User: The target is MLP-like protein 43, from fabids.

Target sequence: MALSGKVEAEIEIQAPAAKFYNIFRKQLHHIPNISTERVHGAKVHEGDWENVGSVKHWDYTIEGKKTNAKEKIEAIDDDNKSITYSFFDGEISESYKSLRATLQVIDKENGAIVKWTYEYEKLKENIAAASPDSYLDLATMITKDIDAHLLKA

Starting binder: SREEEMRRLFRELLRIGKAADPRYRSLMEQYLAIRAAGGEDPEAIERLIRAIREYLAEERARRAAQQ

Folding the sequences together gives this model.
Amino acid sequence: MALSGKVEAEIEIQAPAAKFYNIFRKQLHHIPNISTERVHGAKVHEGDWENVGSVKHWDYTIEGKKTNAKEKIEAIDDDNKSITYSFFDGEISESYKSLRATLQVIDKENGAIVKWTYEYEKLKENIAAASPDSYLDLATMITKDIDAHLLKA
Amino acid sequence: SREEEMRRLFRELLRIGKAADPRYRSLMEQYLAIRAAGGEDPEAIERLIRAIREYLAEERARRAAQQ
Repeated sequence: MALSGKVEAEIEIQAPAAKFYNIFRKQLHHIPNISTERVHGAKVHEGDWENVGSVKHWDYTIEGKKTNAKEKIEAIDDDNKSITYSFFDGEISESYKSLRATLQVIDKENGAIVKWTYEYEKLKENIAAASPDSYLDLATMITKDIDAHLLKA
Repeated sequence: SREEEMRRLFRELLRIGKAADPRYRSLMEQYLAIRAAGGEDPEAIERLIRAIREYLAEERARRAAQQ
């Protein structure tokens, strides 16, 4: 049990890596219509949807509770299909000194591997906001929802 | 605990389950319902553990047969 740490998962998907990556890279605004049970809204708070430094406001459900947060794009590495985000404001800032996620999408012969890595620093042992593992689970469920969506199209 | 086992199995389901499979979606929804109810139904927890184990065993067998 440390206040700082990292949790990560590799998720198998059936959709091509490029199509999956494009959802996050170019089509963030579509996610509330894809993962409707988990993500309820998204809007630009500062900048735009796509560029490093831009900030979005998200409404979502985690651990059975509706909440919201700000998300900033910190880095983009298109060659490795990787994006790094930081999360802040609201409940997150009351519980975490930092909460960051890195997405990487890795080509596979029949589909792709989606890797999510959450790096965190809690403000205290018992936090009111959802745990790092719960955020990883949320990202994973959104990943599967996007995969299912892409397979129907 | 049984809840911890359920969470472990759920994470494995998320990693390798097939997103388009109706059984995957059903299991995911059952897990979320149990978590929303605070884990207060031991029978639901046990049923879900068994169901996820069955799904994962079938998926592993299918993969072994393809090699």

Reply: All structures and binding effects here are computed rather than measured, so they may be mistaken.

User: What does Leu32Phe do in the binder's second helix?

Reply: Predicted binding is much weaker. Leu32 rests against the target's Met141, and with phenylalanine there is no reliable model of the complex. The rigid ring may be too bulky for this spot.

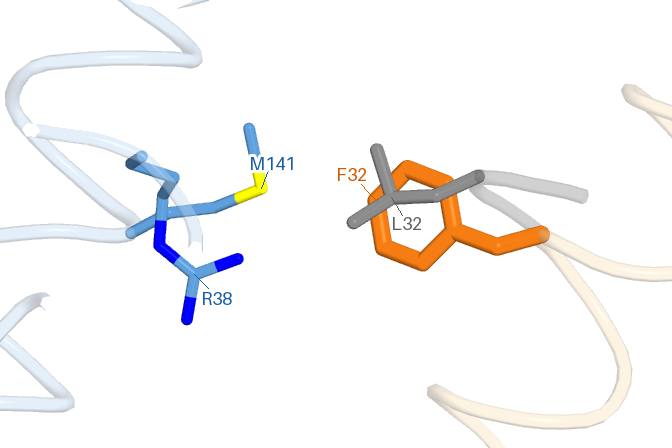
Leu32Phe near the target's Arg38 and Met141, with the old side chain gray, the new one orange and target residues blue. Here and below, any dashes link polar atoms that lie close in one sampled model; the text goes by what most predictions agree on, which may be fewer bonds.

User: And Ile52Val, in the third helix?

Reply: It is predicted to be harmful. Neither residue makes a lasting contact with the target, so the interface does not explain this. The missing methyl group might loosen the binder's own core.

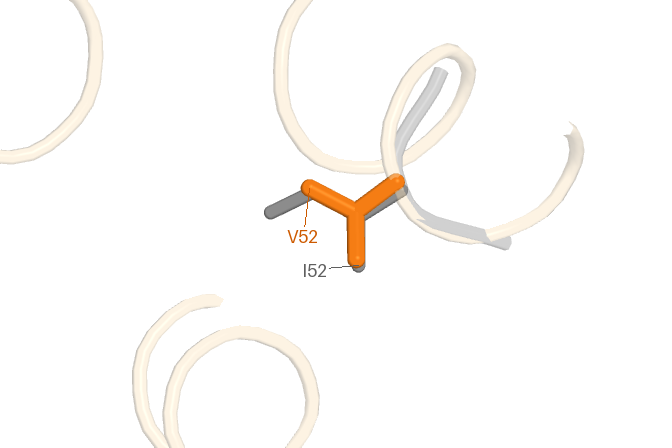
Ile52Val, with no target residue close enough to draw.

User: What about Ala19Arg, in the loop after the first helix?

Reply: Computed binding drops sharply. Ala19 nestles against the target's Lys144, Asp147 and Ala148, while the arginine candidate finds no dependable placement. A long, charged side chain probably cannot fit where a methyl group does.

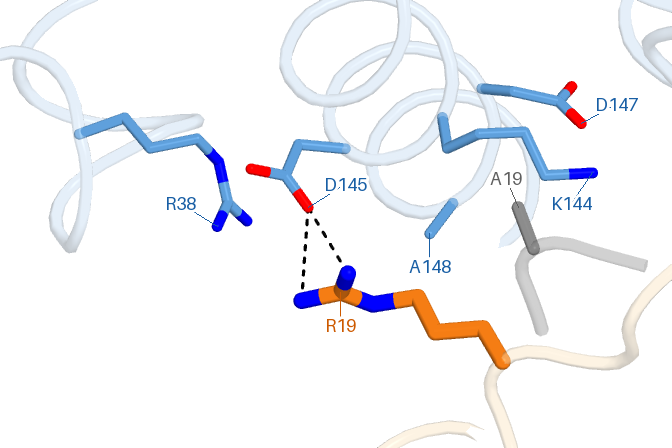
Ala19Arg with the target's Lys144, Asp145, Asp147 and Ala148.

User: How does Arg11Asn fare in the first helix?

Reply: It underperforms badly in silico. Arg11 lies against the target's Asp133 and Asp137, forming a salt bridge with the latter. Asparagine lacks the reach and charge for that, which may be why its binding mode is uncertain.

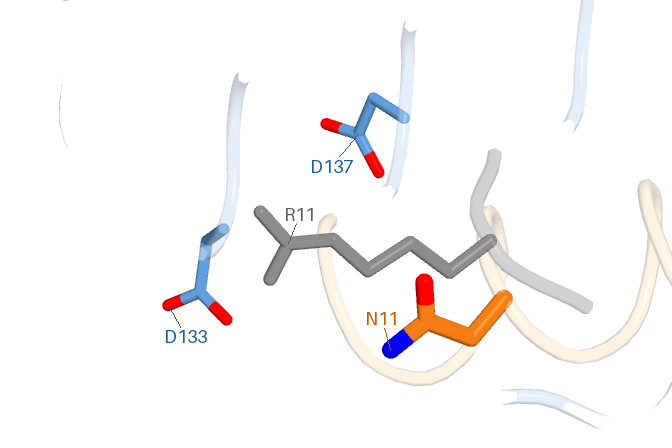
Arg11Asn beside the target's Asp133 and Asp137.

User: What happens with Met28Val, in the second helix?

Reply: Predicted binding is improved, and this candidate becomes the parent sequence. Met28 leans on the target's Arg38 and Met141, whereas valine only grazes them. Less contact is no obvious advantage, but a compact side chain may let the surfaces settle together more easily.

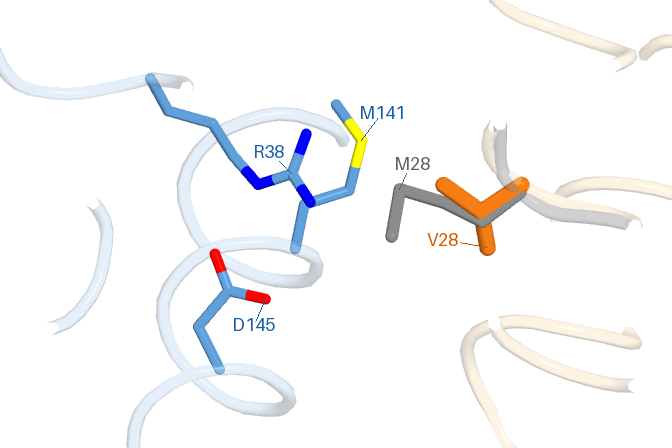
Met28Val with the target's Arg38, Met141 and Asp145.

User: And Tyr24Glu, earlier in that helix?

Reply: Predicted binding is greatly reduced. Tyr24 lies against the target's Lys144, and glutamate forms a salt bridge with it instead. The binder's Phe10, Arg11 and Arg35 also gain contacts with the target's Asp137, Asp133 and Ser134, respectively. Apparently these do not replace the ring's broad surface against the lysine.

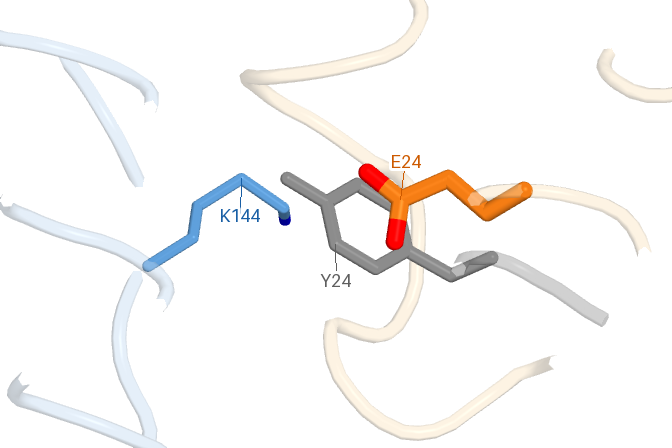
Tyr24Glu beside the target's Lys144.

User: What does Arg15His do in the first helix?

Reply: Computed binding goes down steeply. Arg15 shares a backbone-to-backbone hydrogen bond with the target's strand residue Glu12. Histidine loses it and merely brushes the target's Ala9, Glu10 and Lys144. Since that bond needs no particular side chain, the binder has probably shifted. New contacts from its Leu14, Val28 and Glu29 do not compensate.

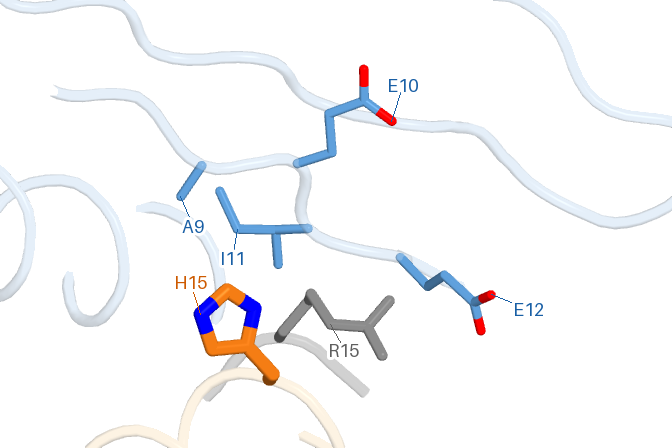
Arg15His with the target's Ala9, Glu10, Ile11 and Glu12.

User: How about Val28Phe?

Reply: It is predicted to be very harmful. Valine's light contact with the target's Arg38 and Met141 gives way to a complex that cannot be modelled with confidence. With valine ahead of both methionine and phenylalanine, space here seems limited.

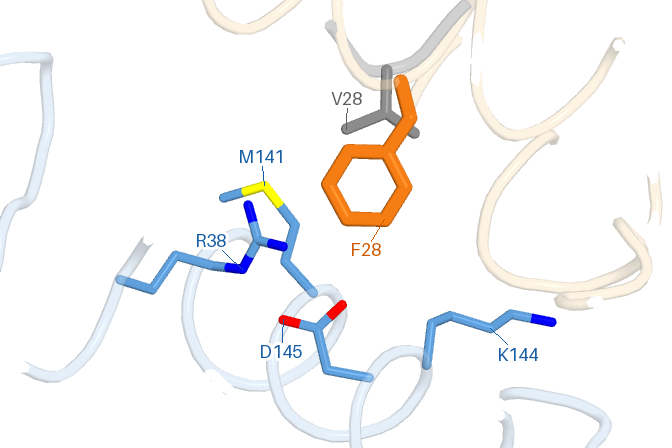
Val28Phe among the target's Arg38, Met141, Lys144 and Asp145.

User: What comes of Arg63Met, late in the third helix?

Reply: Predicted binding is far weaker. Arg63 makes a salt bridge with the target's Glu12, while methionine, long but neutral, keeps no stable contact. The lost charge likely matters more than a new salt bridge between the binder's Glu29 and the target's Arg38.

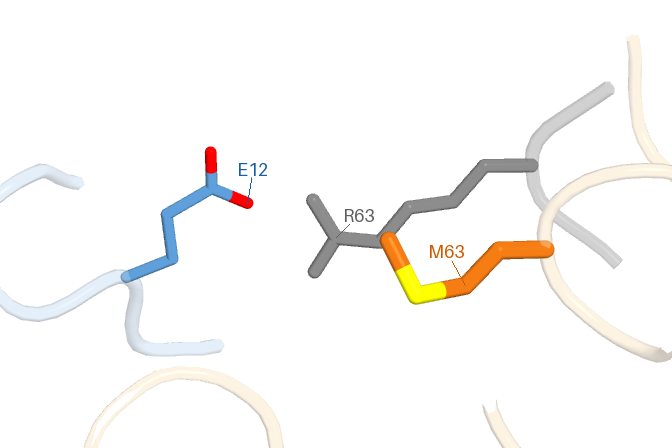
Arg63Met near the target's Glu12.

User: And Gly17Val, in the loop after the first helix?

Reply: Predicted binding is essentially unchanged, so the parent sequence keeps glycine. Both residues hydrogen-bond through their backbone to the target's Lys144. Valine adds side-chain contact with that lysine, but the binder's Ala19 loses touch with the target's Asp147, so the effects may cancel.

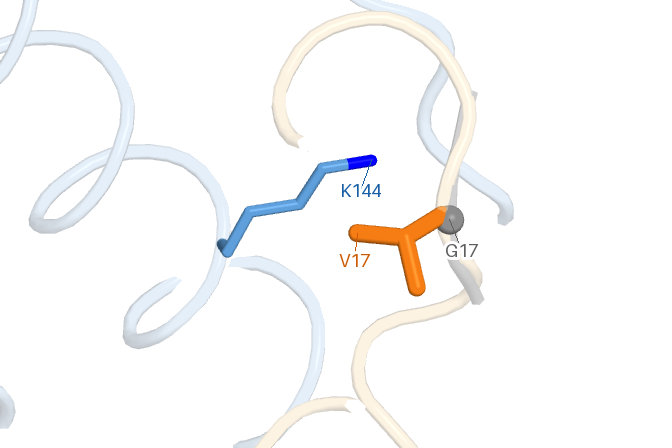
Gly17Val beside the target's Lys144.

User: What about Arg63Val?

Reply: It underperforms by a wide margin in silico. The salt bridge to the target's Glu12 disappears, with no lasting contact in its place, and the binder's Arg15 loses its backbone bond to Glu12 too. As with methionine, removing the positive charge seems costly.

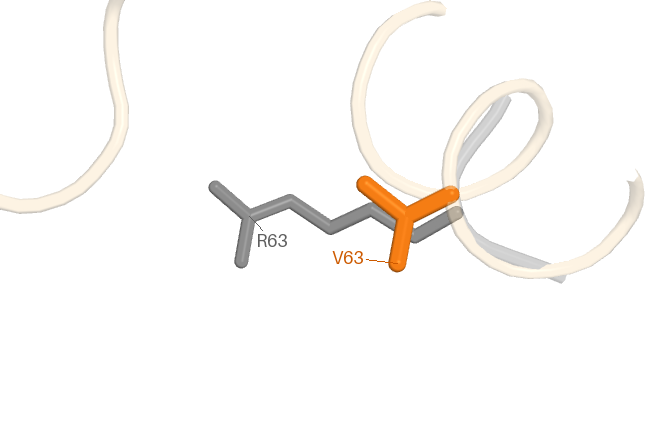
Arg63Val, with the old binder laid onto the new pose and no target residue close enough to draw.

User: How does Arg11Tyr fare?

Reply: Computed binding falls heavily. Arginine's contacts with the target's Asp133 and Asp137 give way to an uncertain pose. Tyrosine is large but neutral like asparagine, suggesting that size cannot stand in for charge on this acidic helix face.

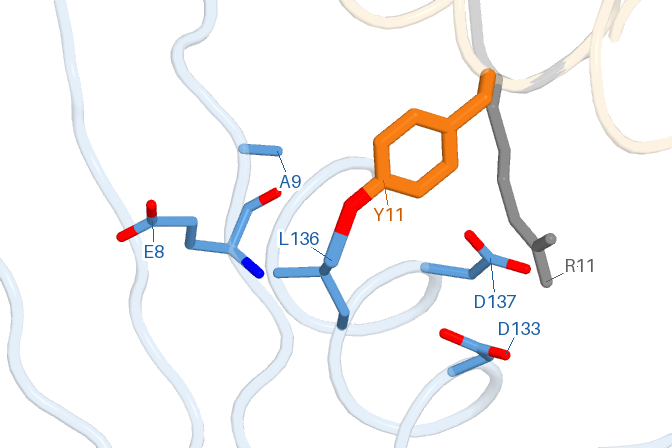
Arg11Tyr with the target's Asp133, Leu136 and Asp137.

User: What does Leu32Val do?

Reply: Predicted binding is much stronger, making this the new parent sequence. Valine keeps leucine's contact with the target's Met141. The binder's Val28 now also sits firmly against Met141, and its Arg15 gains a salt bridge with the target's Glu12. A shorter side chain plausibly allows a closer approach, consistent with the predicted loss for phenylalanine.

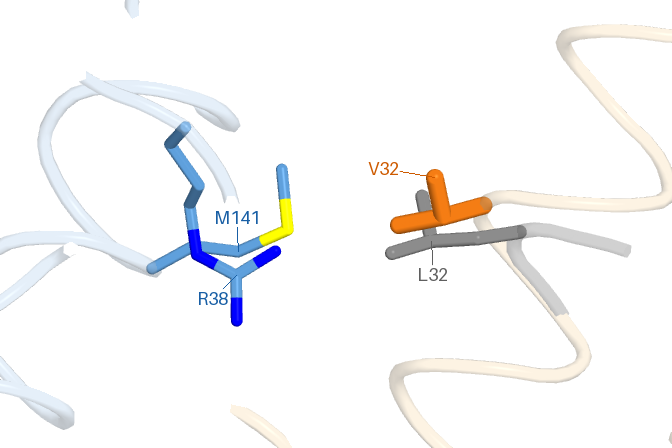
Leu32Val near the target's Arg38 and Met141.

User: And Ala36Leu, further along the second helix?

Reply: It is predicted to be strongly harmful. Alanine skims the target's loop residues Glu63 and Gly64, whereas leucine presses on Gly64. The binder loses its Arg11 packing against the target's Asp133, its Arg15 salt bridge to Glu12 and its Val32 contact with Met141. The added bulk may prop the surfaces apart.

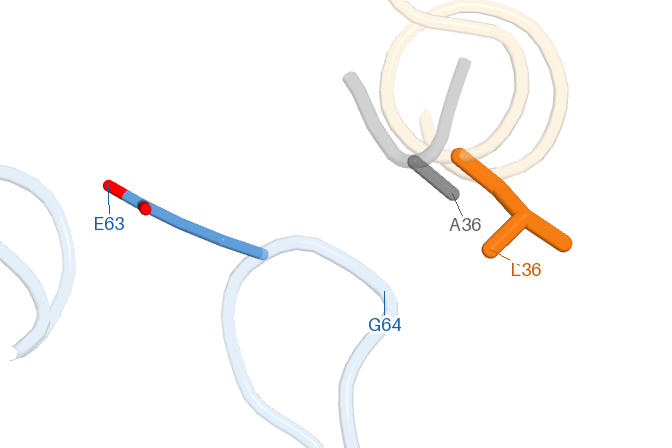
Ala36Leu beside the target's Glu63 and Gly64.

User: What about Tyr31Phe, in the same helix?

Reply: It is predicted to be harmless but no real help, so tyrosine stays. Either ring makes only glancing contact with the target's Asp137, suggesting that the hydroxyl contributes little.

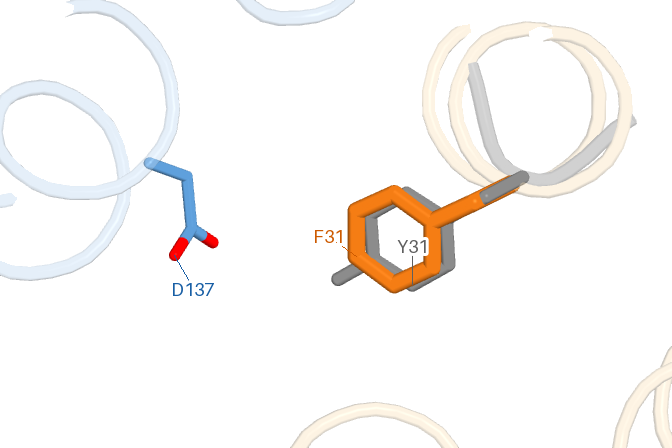
Tyr31Phe near the target's Asp137.

User: How does Ala19Gln turn out?

Reply: Predicted binding is sharply reduced. Alanine's fit against the target's Lys144, Asp147 and Ala148 is replaced by no trustworthy pose. Glutamine is neutral yet fares poorly like arginine, pointing to size as the likely problem.

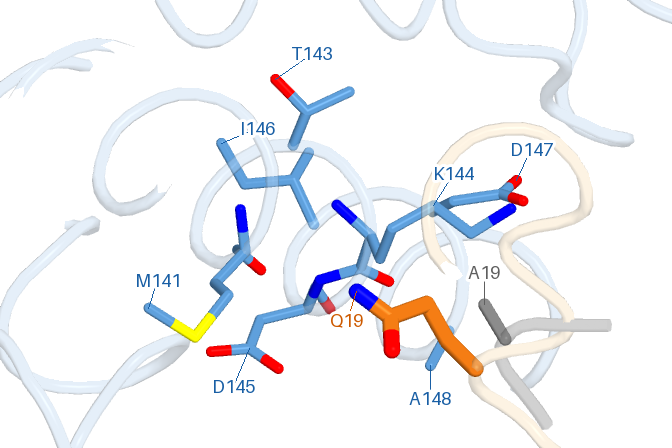
Ala19Gln laid onto the earlier design's pose, with the target's Lys144, Asp147 and Ala148.

User: And Arg11Glu?

Reply: Computed binding goes far down. In the parent sequence, Arg11 forms salt bridges with the target's Asp133 and Asp137, while the glutamate candidate has no convincing placement. Those aspartates would likely repel it, and every replacement tried here removes the positive charge.

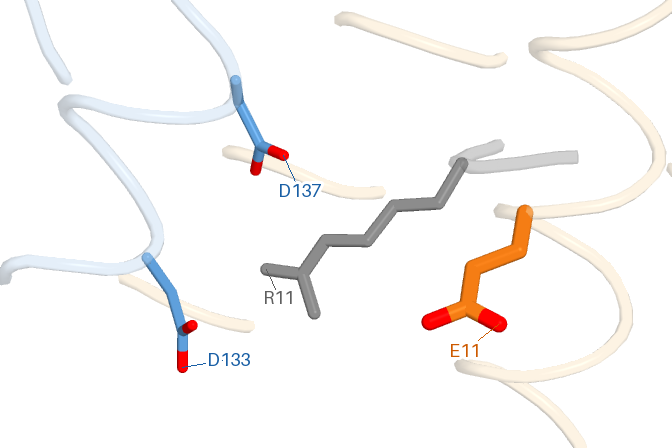
Arg11Glu beside the target's Asp133 and Asp137.

User: Which design is best overall, and what does this target want from a binder?

Reply: The best carries Met28Val and Leu32Val. It far outperforms the starting binder in silico, and its interface is predicted with confidence.

Final sequence: SREEEMRRLFRELLRIGKAADPRYRSLVEQYVAIRAAGGEDPEAIERLIRAIREYLAEERARRAAQQ

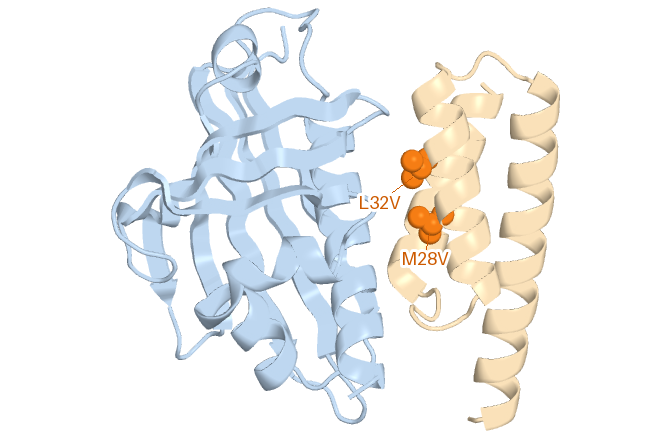
The whole final complex, with the target pale blue, the binder pale orange and the side chains that differ from the start as orange spheres.

The predictions favor compact hydrophobic side chains at binder positions 28 and 32, where valines meet the target's Met141. The binder's Phe10 and Leu14 also contact that methionine, though neither is varied here.

Around this patch, they favor positive charges facing the target's acidic residues: the binder's Arg11 at Asp133 and Asp137, and its Arg15 and Arg63 at Glu12. The binder's Arg7 and Arg35 add untested salt bridges to the target's Asp137 and Glu63, respectively.

At the target's Lys144, the modelled interface uses backbone hydrogen bonds from the binder's Leu14 and Gly17, the ring of its Tyr24 and the small Ala19. Valine at binder position 17 and phenylalanine at 31 are tolerated.

The predictions argue against bulk at binder positions 19, 28, 32 and 36, replacing the arginines at 11, 15 or 63, trading Tyr24 for an acid, and trimming Ile52. Added contacts alone are a poor guide, since both substitutions predicted to help make a side chain smaller.